Engineer: The target is a GCN5-related N-acetyltransferase from Alphaproteobacteria: MTDATPRATLKGALDRHVATLVAMATPDWPISADHCFLRVAYDNAMGDRWDQAARRPAWRHLPLDRLAVAVDILARIAAEGLPLLAALNTISLDYRRRHAHALRHHP

The starting minibinder is: MLLSKKELKEILEKIGYEEKREFLIKAALKGKISEEDFIELYVEYLREEAKILGPGYFGDDPSEEEKEKIFLKEAKNRFEIIKRYVEKNQ

Backbone model:
Amino acid sequence: MTDATPRATLKGALDRHVATLVAMATPDWPISADHCFLRVAYDNAMGDRWDQAARRPAWRHLPLDRLAVAVDILARIAAEGLPLLAALNTISLDYRRRHAHALRHHP
Amino acid sequence: MLLSKKELKEILEKIGYEEKREFLIKAALKGKISEEDFIELYVEYLREEAKILGPGYFGDDPSEEEKEKIFLKEAKNRFEIIKRYVEKNQ
Repeated sequence: MTDATPRATLKGALDRHVATLVAMATPDWPISADHCFLRVAYDNAMGDRWDQAARRPAWRHLPLDRLAVAVDILARIAAEGLPLLAALNTISLDYRRRHAHALRHHP
Repeated sequence: MLLSKKELKEILEKIGYEEKREFLIKAALKGKISEEDFIELYVEYLREEAKILGPGYFGDDPSEEEKEKIFLKEAKNRFEIIKRYVEKNQ
């Protein structure tokens, strides 16, 4: 009867999917830590480094529709495994390396 | 047969940042690095990665002390994953 807010519901789903992925990790996986899975989900949901557009912590501050996409991304990684994880992790790192490189060249 | 910490550091110094994770994982899979040395060197790699990837790396806004705990937990977990994999494949 006491209903969780939509954001709280999505946070719960996010945490459950993260826990699943942590348990699934093998030596072949490029990431294995909860914060890394969240980075991948948030960056891909936002189409850029998520902290460019939102305050920390991400789950409280991302637009609700973007948080829903992040949850779906984690669910898809859990279903599809390493090939999708590797692709999405590469995309996330590319966003972040671009920002780091730009800062170095545009003080 | 274990590589010494000195040998490991010499190798890590010669390879790019992006190859360090894979090197450490391969060394552990082959039984060439102790758990203690893996954890120490993997934490050093994680510090370097976090610096490069920027503030959103952690998702939350941890203190410097909290960051070190996260790195240590991550390194220990990675070694445990490797250890279980090796046990299954023997």

How does it sit?

Analyst: The structures and outcomes here all come from computation, not measurement. The binder's second and fourth helices meet the target loop around Pro27, while its third helix reaches target Leu93 and Arg96. The binder loop between helices three and four runs past target His35, Trp50 and Arg56.

Engineer: What if isoleucine 82 goes to alanine and tyrosine 85 to isoleucine?

Analyst: Predicted affinity decreases sharply. Both fourth-helix residues rest against target Pro27 in the parent sequence, and the mutant has no reliable placement. Shrinking them together may leave that ring poorly covered.

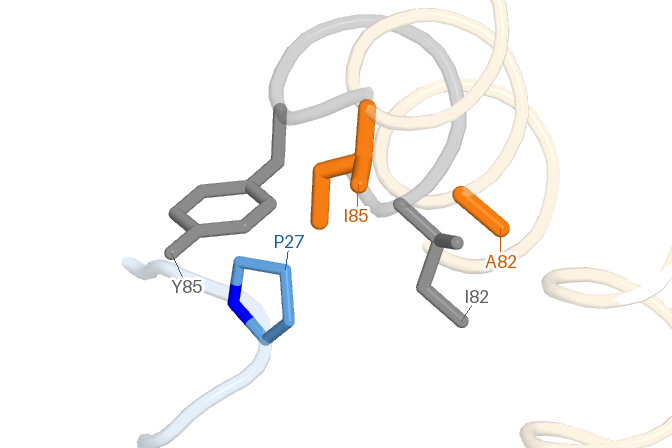
Isoleucine 82 to alanine and tyrosine 85 to isoleucine near target Pro27, with old side chains gray, new ones orange and target residues blue. Each close-up shows one of several predicted models, with close polar atoms joined by dashes; the text goes by what most predictions agree on, which may be fewer bonds.

Engineer: And isoleucine 70 to glutamine with lysine 73 to tyrosine?

Analyst: That is expected to be a weaker binder. Its position is uncertain, and the original contacts explain little: on helix four, Ile70 only grazes target His35 and Lys73 has no lasting partner.

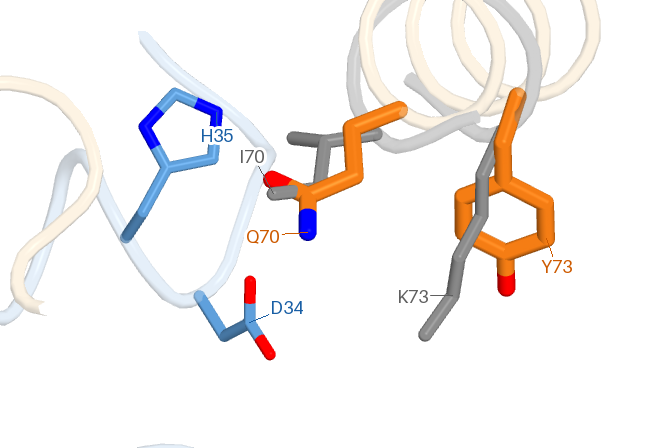
Isoleucine 70 to glutamine and lysine 73 to tyrosine near target Asp34 and His35.

Engineer: How about glutamate 18 to serine plus isoleucine 81 to leucine?

Analyst: Predicted affinity decreases. Serine gives up the second helix's salt bridge to target Arg97, while leucine on helix four still covers target Ala25, Thr26 and Pro27. Either the lost charge or the altered branching could be responsible.

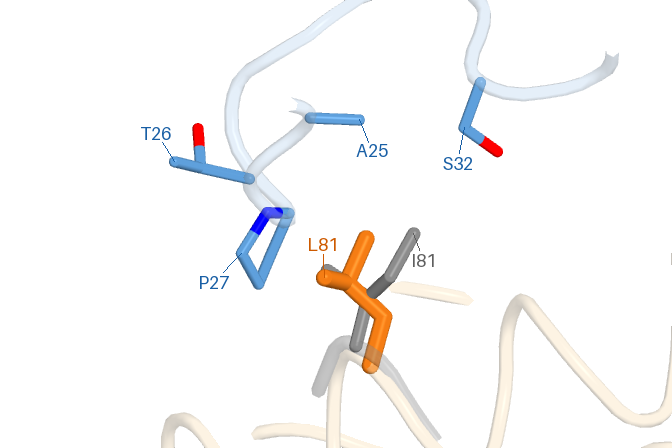
Isoleucine 81 to leucine beside target Ala25, Thr26, Pro27 and Ser32.

Engineer: Leucine 29 to glycine, together with isoleucine 81 to methionine?

Analyst: The pair is computed to be unfavorable. Methionine keeps isoleucine's partners, but glycine removes the second-helix side chain lying against target Pro27. Glycine also tends to loosen helices, which may contribute.

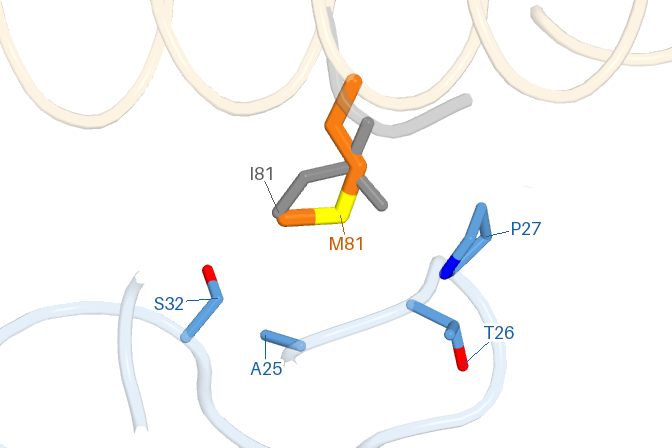
Isoleucine 81 to methionine beside target Ala25, Thr26, Pro27 and Ser32.

Engineer: What about glutamate 18 to aspartate and arginine 78 to isoleucine?

Analyst: A much weaker binder is expected, with no dependable docking. From helix four, Arg78 hydrogen-bonds to the target backbone at Pro27, Trp29 and Pro30, which isoleucine's side chain cannot do. That is a plausible cause, though the acid facing target Arg97 also shortens.

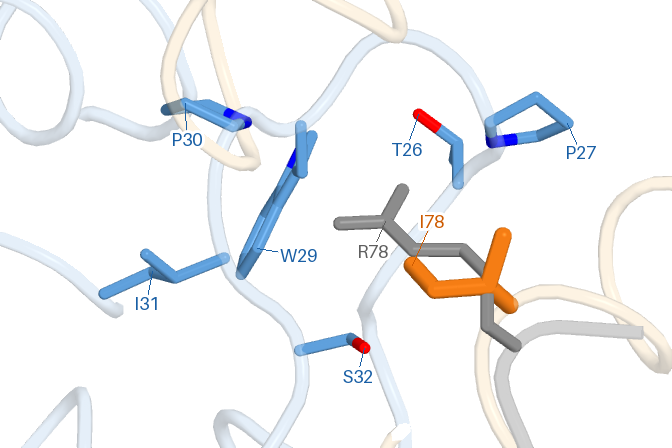
Arginine 78 to isoleucine, overlaid on the parent's pose, by the target stretch from Thr26 to Ser32.

Engineer: Suppose arginine 21 becomes proline and isoleucine 81 becomes arginine.

Analyst: Predicted affinity decreases steeply, and the pose is unresolved. Arg21 normally leans on target Pro30. Proline may distort its helix, the second, while arginine at 81 brings charge to a largely nonpolar contact.

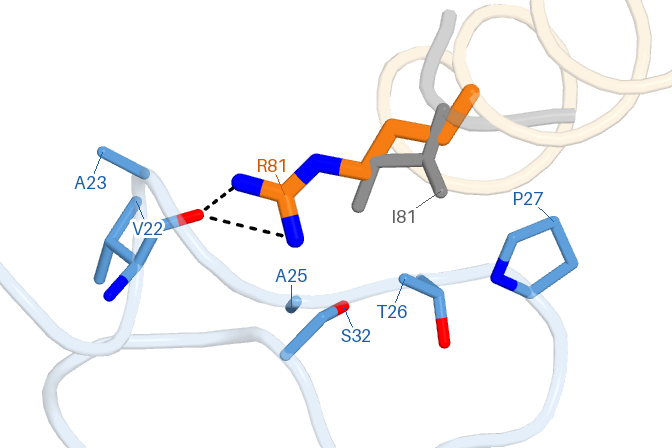
Isoleucine 81 to arginine near target Val22, Ala25, Thr26 and Pro27.

Engineer: And glutamate 18 to tyrosine with glycine 56 to glutamate?

Analyst: This is computed to be strongly unfavorable, and no convincing arrangement emerges. The backbone of the binder loop's Gly56 hydrogen-bonds to target Trp50 and Asp51. Glutamate might crowd that spot and repel the aspartate, while tyrosine cannot form Glu18's salt bridge.

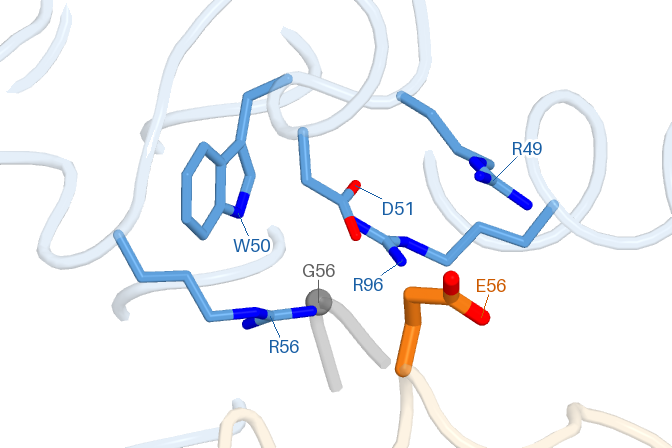
Glycine 56 to glutamate near target Trp50, Asp51 and Arg56.

Engineer: What happens with leucine 53 to glutamate and aspartate 60 to asparagine?

Analyst: Predicted affinity decreases greatly, leaving the binding mode unclear. On helix three, Leu53 nestles against target Leu93 and Arg96, while the loop's Asp60 only skims target Arg56 and Pro57. Losing the nonpolar leucine seems the likelier cause.

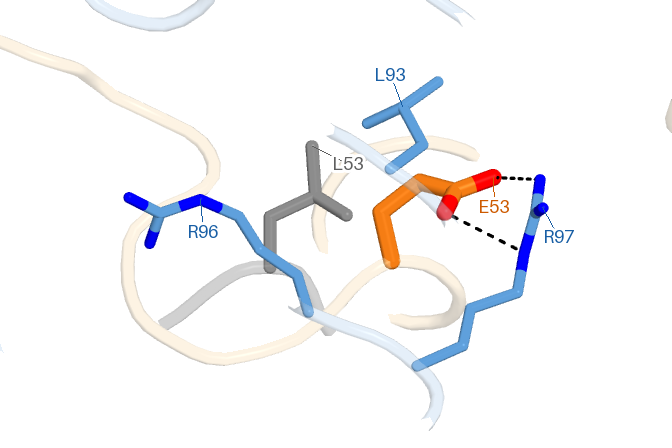
Leucine 53 to glutamate near target Leu93, Arg96 and Arg97.

Engineer: Phenylalanine 58 to histidine, along with tyrosine 85 to arginine?

Analyst: Predicted affinity is essentially unchanged, so the parent sequence stays. The loop histidine sits closer against target His35, and arginine keeps the Pro27 contact while pairing with target Asp28. Added contacts need not bring a net gain.

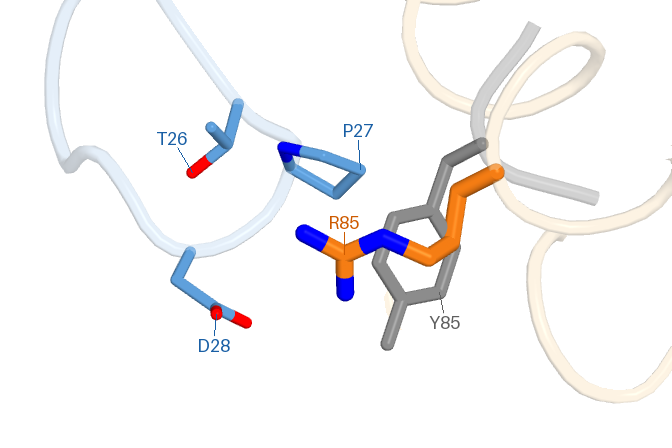
Tyrosine 85 to arginine beside target Thr26, Pro27 and Asp28.

Engineer: How do glutamate 18 to glutamine and glycine 59 to proline fare?

Analyst: Predicted affinity increases greatly, and this mutant becomes the parent sequence. Where glycine hardly meets the target, proline fits against its His35, Tyr42 and Trp50, with a backbone hydrogen bond to its Ala58. The ring probably fills an aromatic pocket and stiffens the binder loop, although the swaps are not separated. Glutamine loses the Arg97 salt bridge, so that looks dispensable.

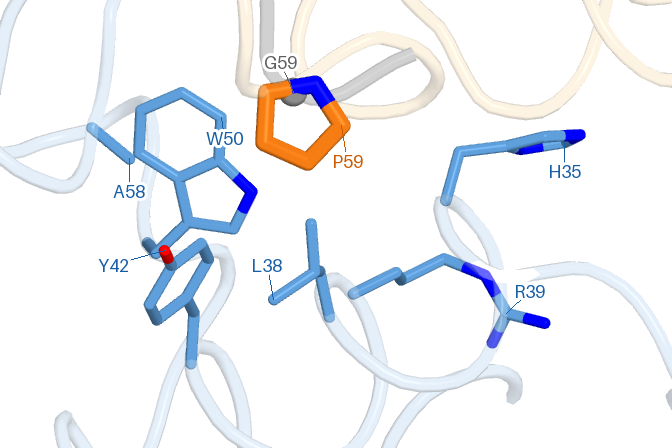
Glycine 59 to proline among target His35, Leu38, Tyr42, Trp50 and Ala58.

Engineer: From there, arginine 21 to glutamine and tyrosine 85 to aspartate?

Analyst: The mutant is expected to be a stronger binder, and both swaps carry forward. Glutamine keeps arginine's hydrogen bond to the target's Pro30 backbone but drops its packing, and aspartate still touches target Pro27. These contacts don't account for the gain.

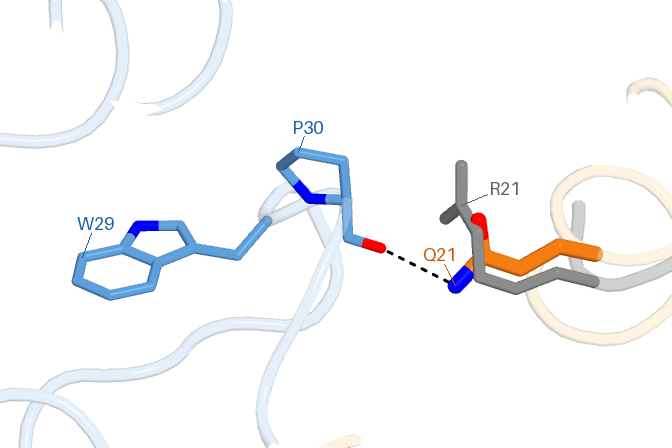
Arginine 21 to glutamine beside target Trp29 and Pro30.

Engineer: What about isoleucine 52 to glutamate with isoleucine 82 to tyrosine?

Analyst: The combination is computed to be about neutral and is not kept. Glutamate turns a marginal third-helix contact into a salt bridge with target Arg104, and tyrosine stays on target Pro27. Binder Lys67 approaching the like-charged target Arg56 may offset any benefit.

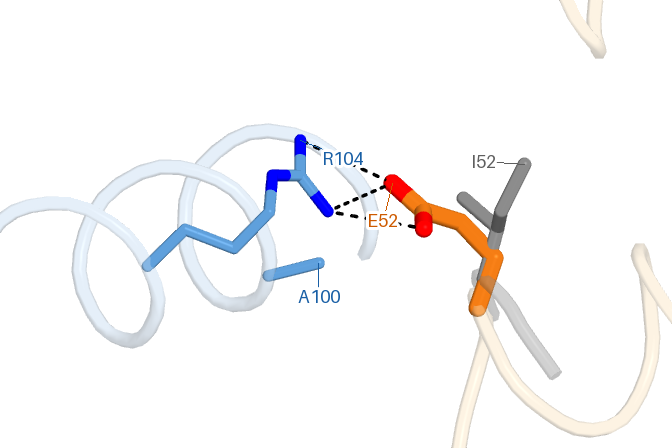
Isoleucine 52 to glutamate near target Ala100 and Arg104.

Engineer: Glutamine 21 to lysine, plus glycine 56 to tyrosine?

Analyst: Expect a far weaker binder. Lysine preserves the bond to target Pro30. Tyrosine lies against target Asp51 and Arg56, but glycine's backbone hydrogen bonds vanish, and binder Leu53 loses target Arg96. A side chain here probably pushes the loop out of place.

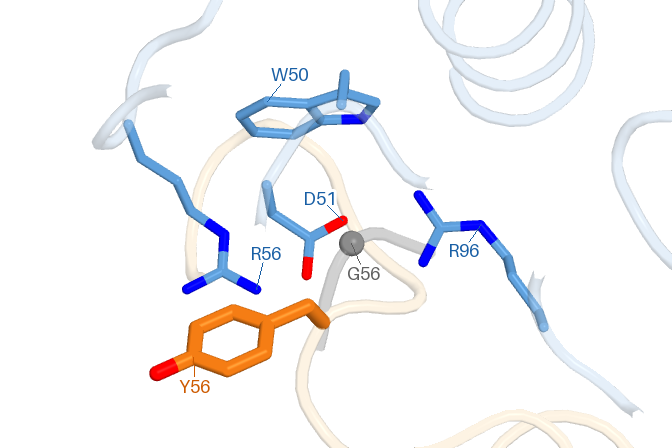
Glycine 56 to tyrosine among target Trp50, Asp51, Arg56 and Arg96.

Engineer: And glutamine 21 to leucine with leucine 29 to phenylalanine?

Analyst: Predicted affinity decreases. Leucine cannot supply the side-chain hydrogen bond to target Pro30. Phenylalanine still meets target Pro27, but binder Ile82 loses that ring and Ile81 loses target Ala25, suggesting that the extra bulk disturbs its neighbors.

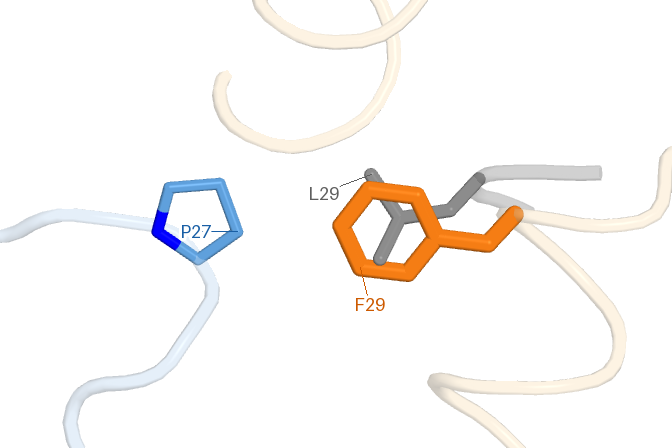
Leucine 29 to phenylalanine beside target Pro27.

Engineer: What do glutamate 19 to lysine and glutamate 74 to alanine do?

Analyst: They are computed to be favorable, giving a new parent sequence. Position 19, on helix two, has no stable target contact either way. On helix four, alanine gives up glutamate's hold on target Ala33 and His35. Binder Tyr57 now hydrogen-bonds to His35 by side chain instead of backbone, Ile70 settles against it, and Ile25 reaches target Pro27. Trimming 74 may make room, though the charge changes could matter too.

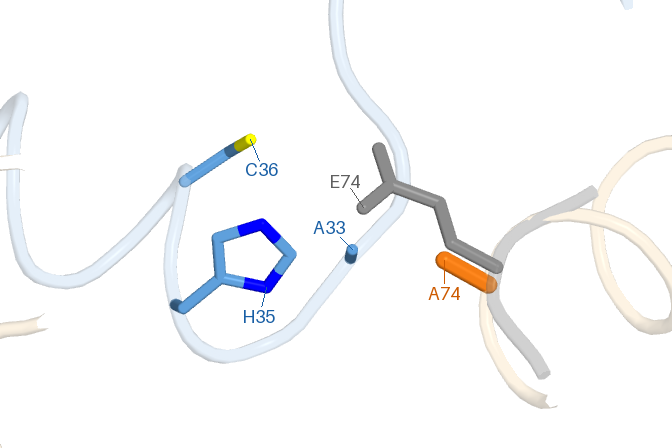
Glutamate 74 to alanine near target Ala33, His35 and Cys36.

Engineer: Then isoleucine 25 to valine and proline 59 to phenylalanine?

Analyst: Predicted affinity decreases. Valine, on helix two, retains target Pro27, and phenylalanine keeps proline's partners while adding target Arg39. However, binder Tyr57 and Phe58 lose their packing on target Cys36 and His35 respectively. Proline's compact rigidity may suit the loop better.

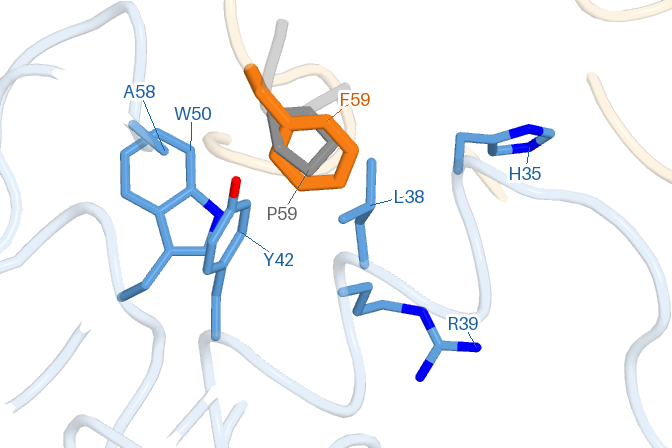
Proline 59 to phenylalanine among target His35, Leu38, Arg39, Tyr42 and Trp50.

Engineer: How about isoleucine 25 to methionine with leucine 53 to proline?

Analyst: That is computed to be highly unfavorable. Methionine still reaches target Pro27, but proline abandons leucine's contacts with target Arg39, Leu93 and Arg96, including the backbone hydrogen bond. It may also deform helix three.

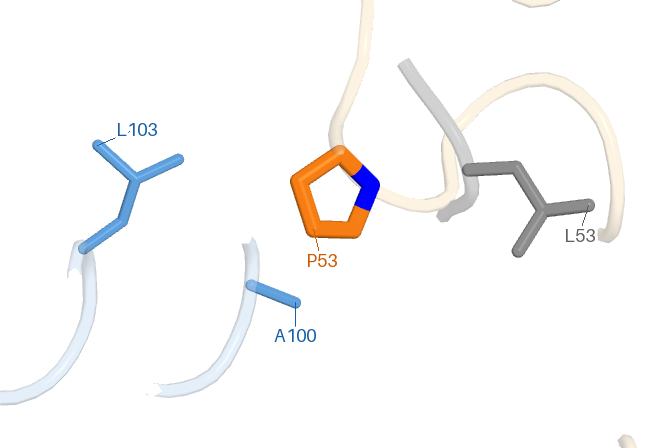
Leucine 53 to proline near target Ala100 and Leu103, with the parent binder overlaid on the mutant's pose.

Engineer: And glycine 56 to lysine with isoleucine 81 to methionine?

Analyst: A much weaker binder is expected. Methionine keeps isoleucine's partners. Lysine touches target Asp51, but glycine's backbone hydrogen bonds disappear, as does binder Leu53's bond to target Arg96. Acidic, aromatic and basic replacements of Gly56 all accompany large predicted losses, which points to a lack of room.

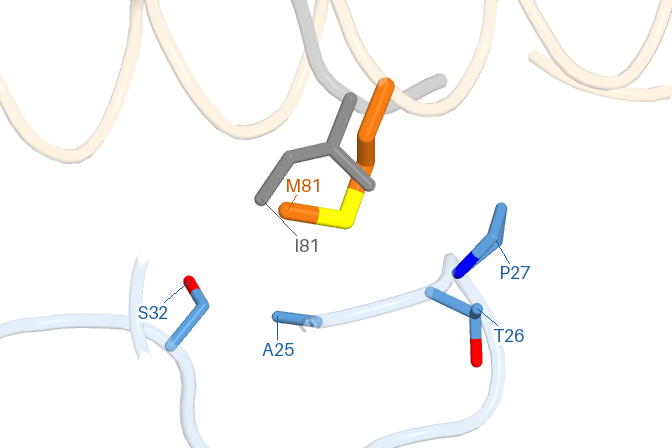
Isoleucine 81 to methionine next to target Ala25, Thr26, Pro27 and Ser32.

Engineer: Which design comes out best overall?

Analyst: The parent sequence carrying Gln18, Lys19, Gln21, Pro59, Ala74 and Asp85. It has a confidently modelled interface and is expected to be a far stronger binder than the start: MLLSKKELKEILEKIGYQKKQEFLIKAALKGKISEEDFIELYVEYLREEAKILGPGYFPDDPSEEEKEKIFLKAAKNRFEIIKRDVEKNQ

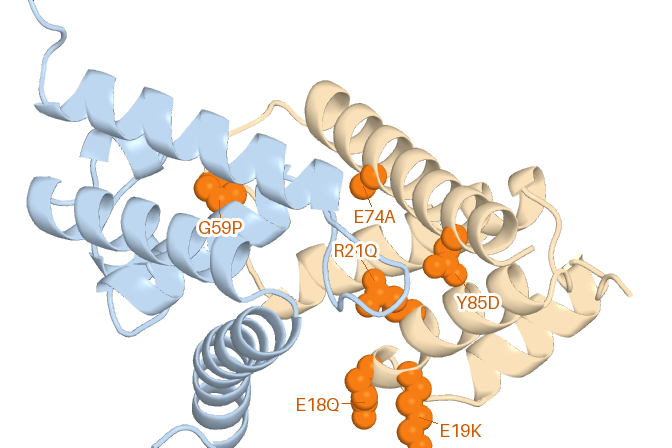
The final complex, with the target pale blue, the binder pale orange and side chains that differ from the start as orange spheres.

Engineer: So what does this target want from a binder?

Analyst: The predictions favor a closely fitting binder loop, with glycine at 56 against target Trp50 and Asp51, aromatics at 57 and 58 by target His35, and proline at 59 by target Tyr42 and Trp50. They favor leucine at 53 against target Leu93 and Arg96, and a small residue at 74.

Around target Pro27, they favor nonpolar Ile25, Leu29, Ile81 and Ile82, with Arg78 and Gln21 hydrogen-bonding to the target loop's backbone. Position 85 accepts either charge. Since the swaps come in pairs, these individual preferences are inferences.

The predictions argue against a side chain at 56, proline at helical positions 21 and 53, charge at 53 or 81, and losing Arg78. Extra salt bridges at the rim bring no evident gain.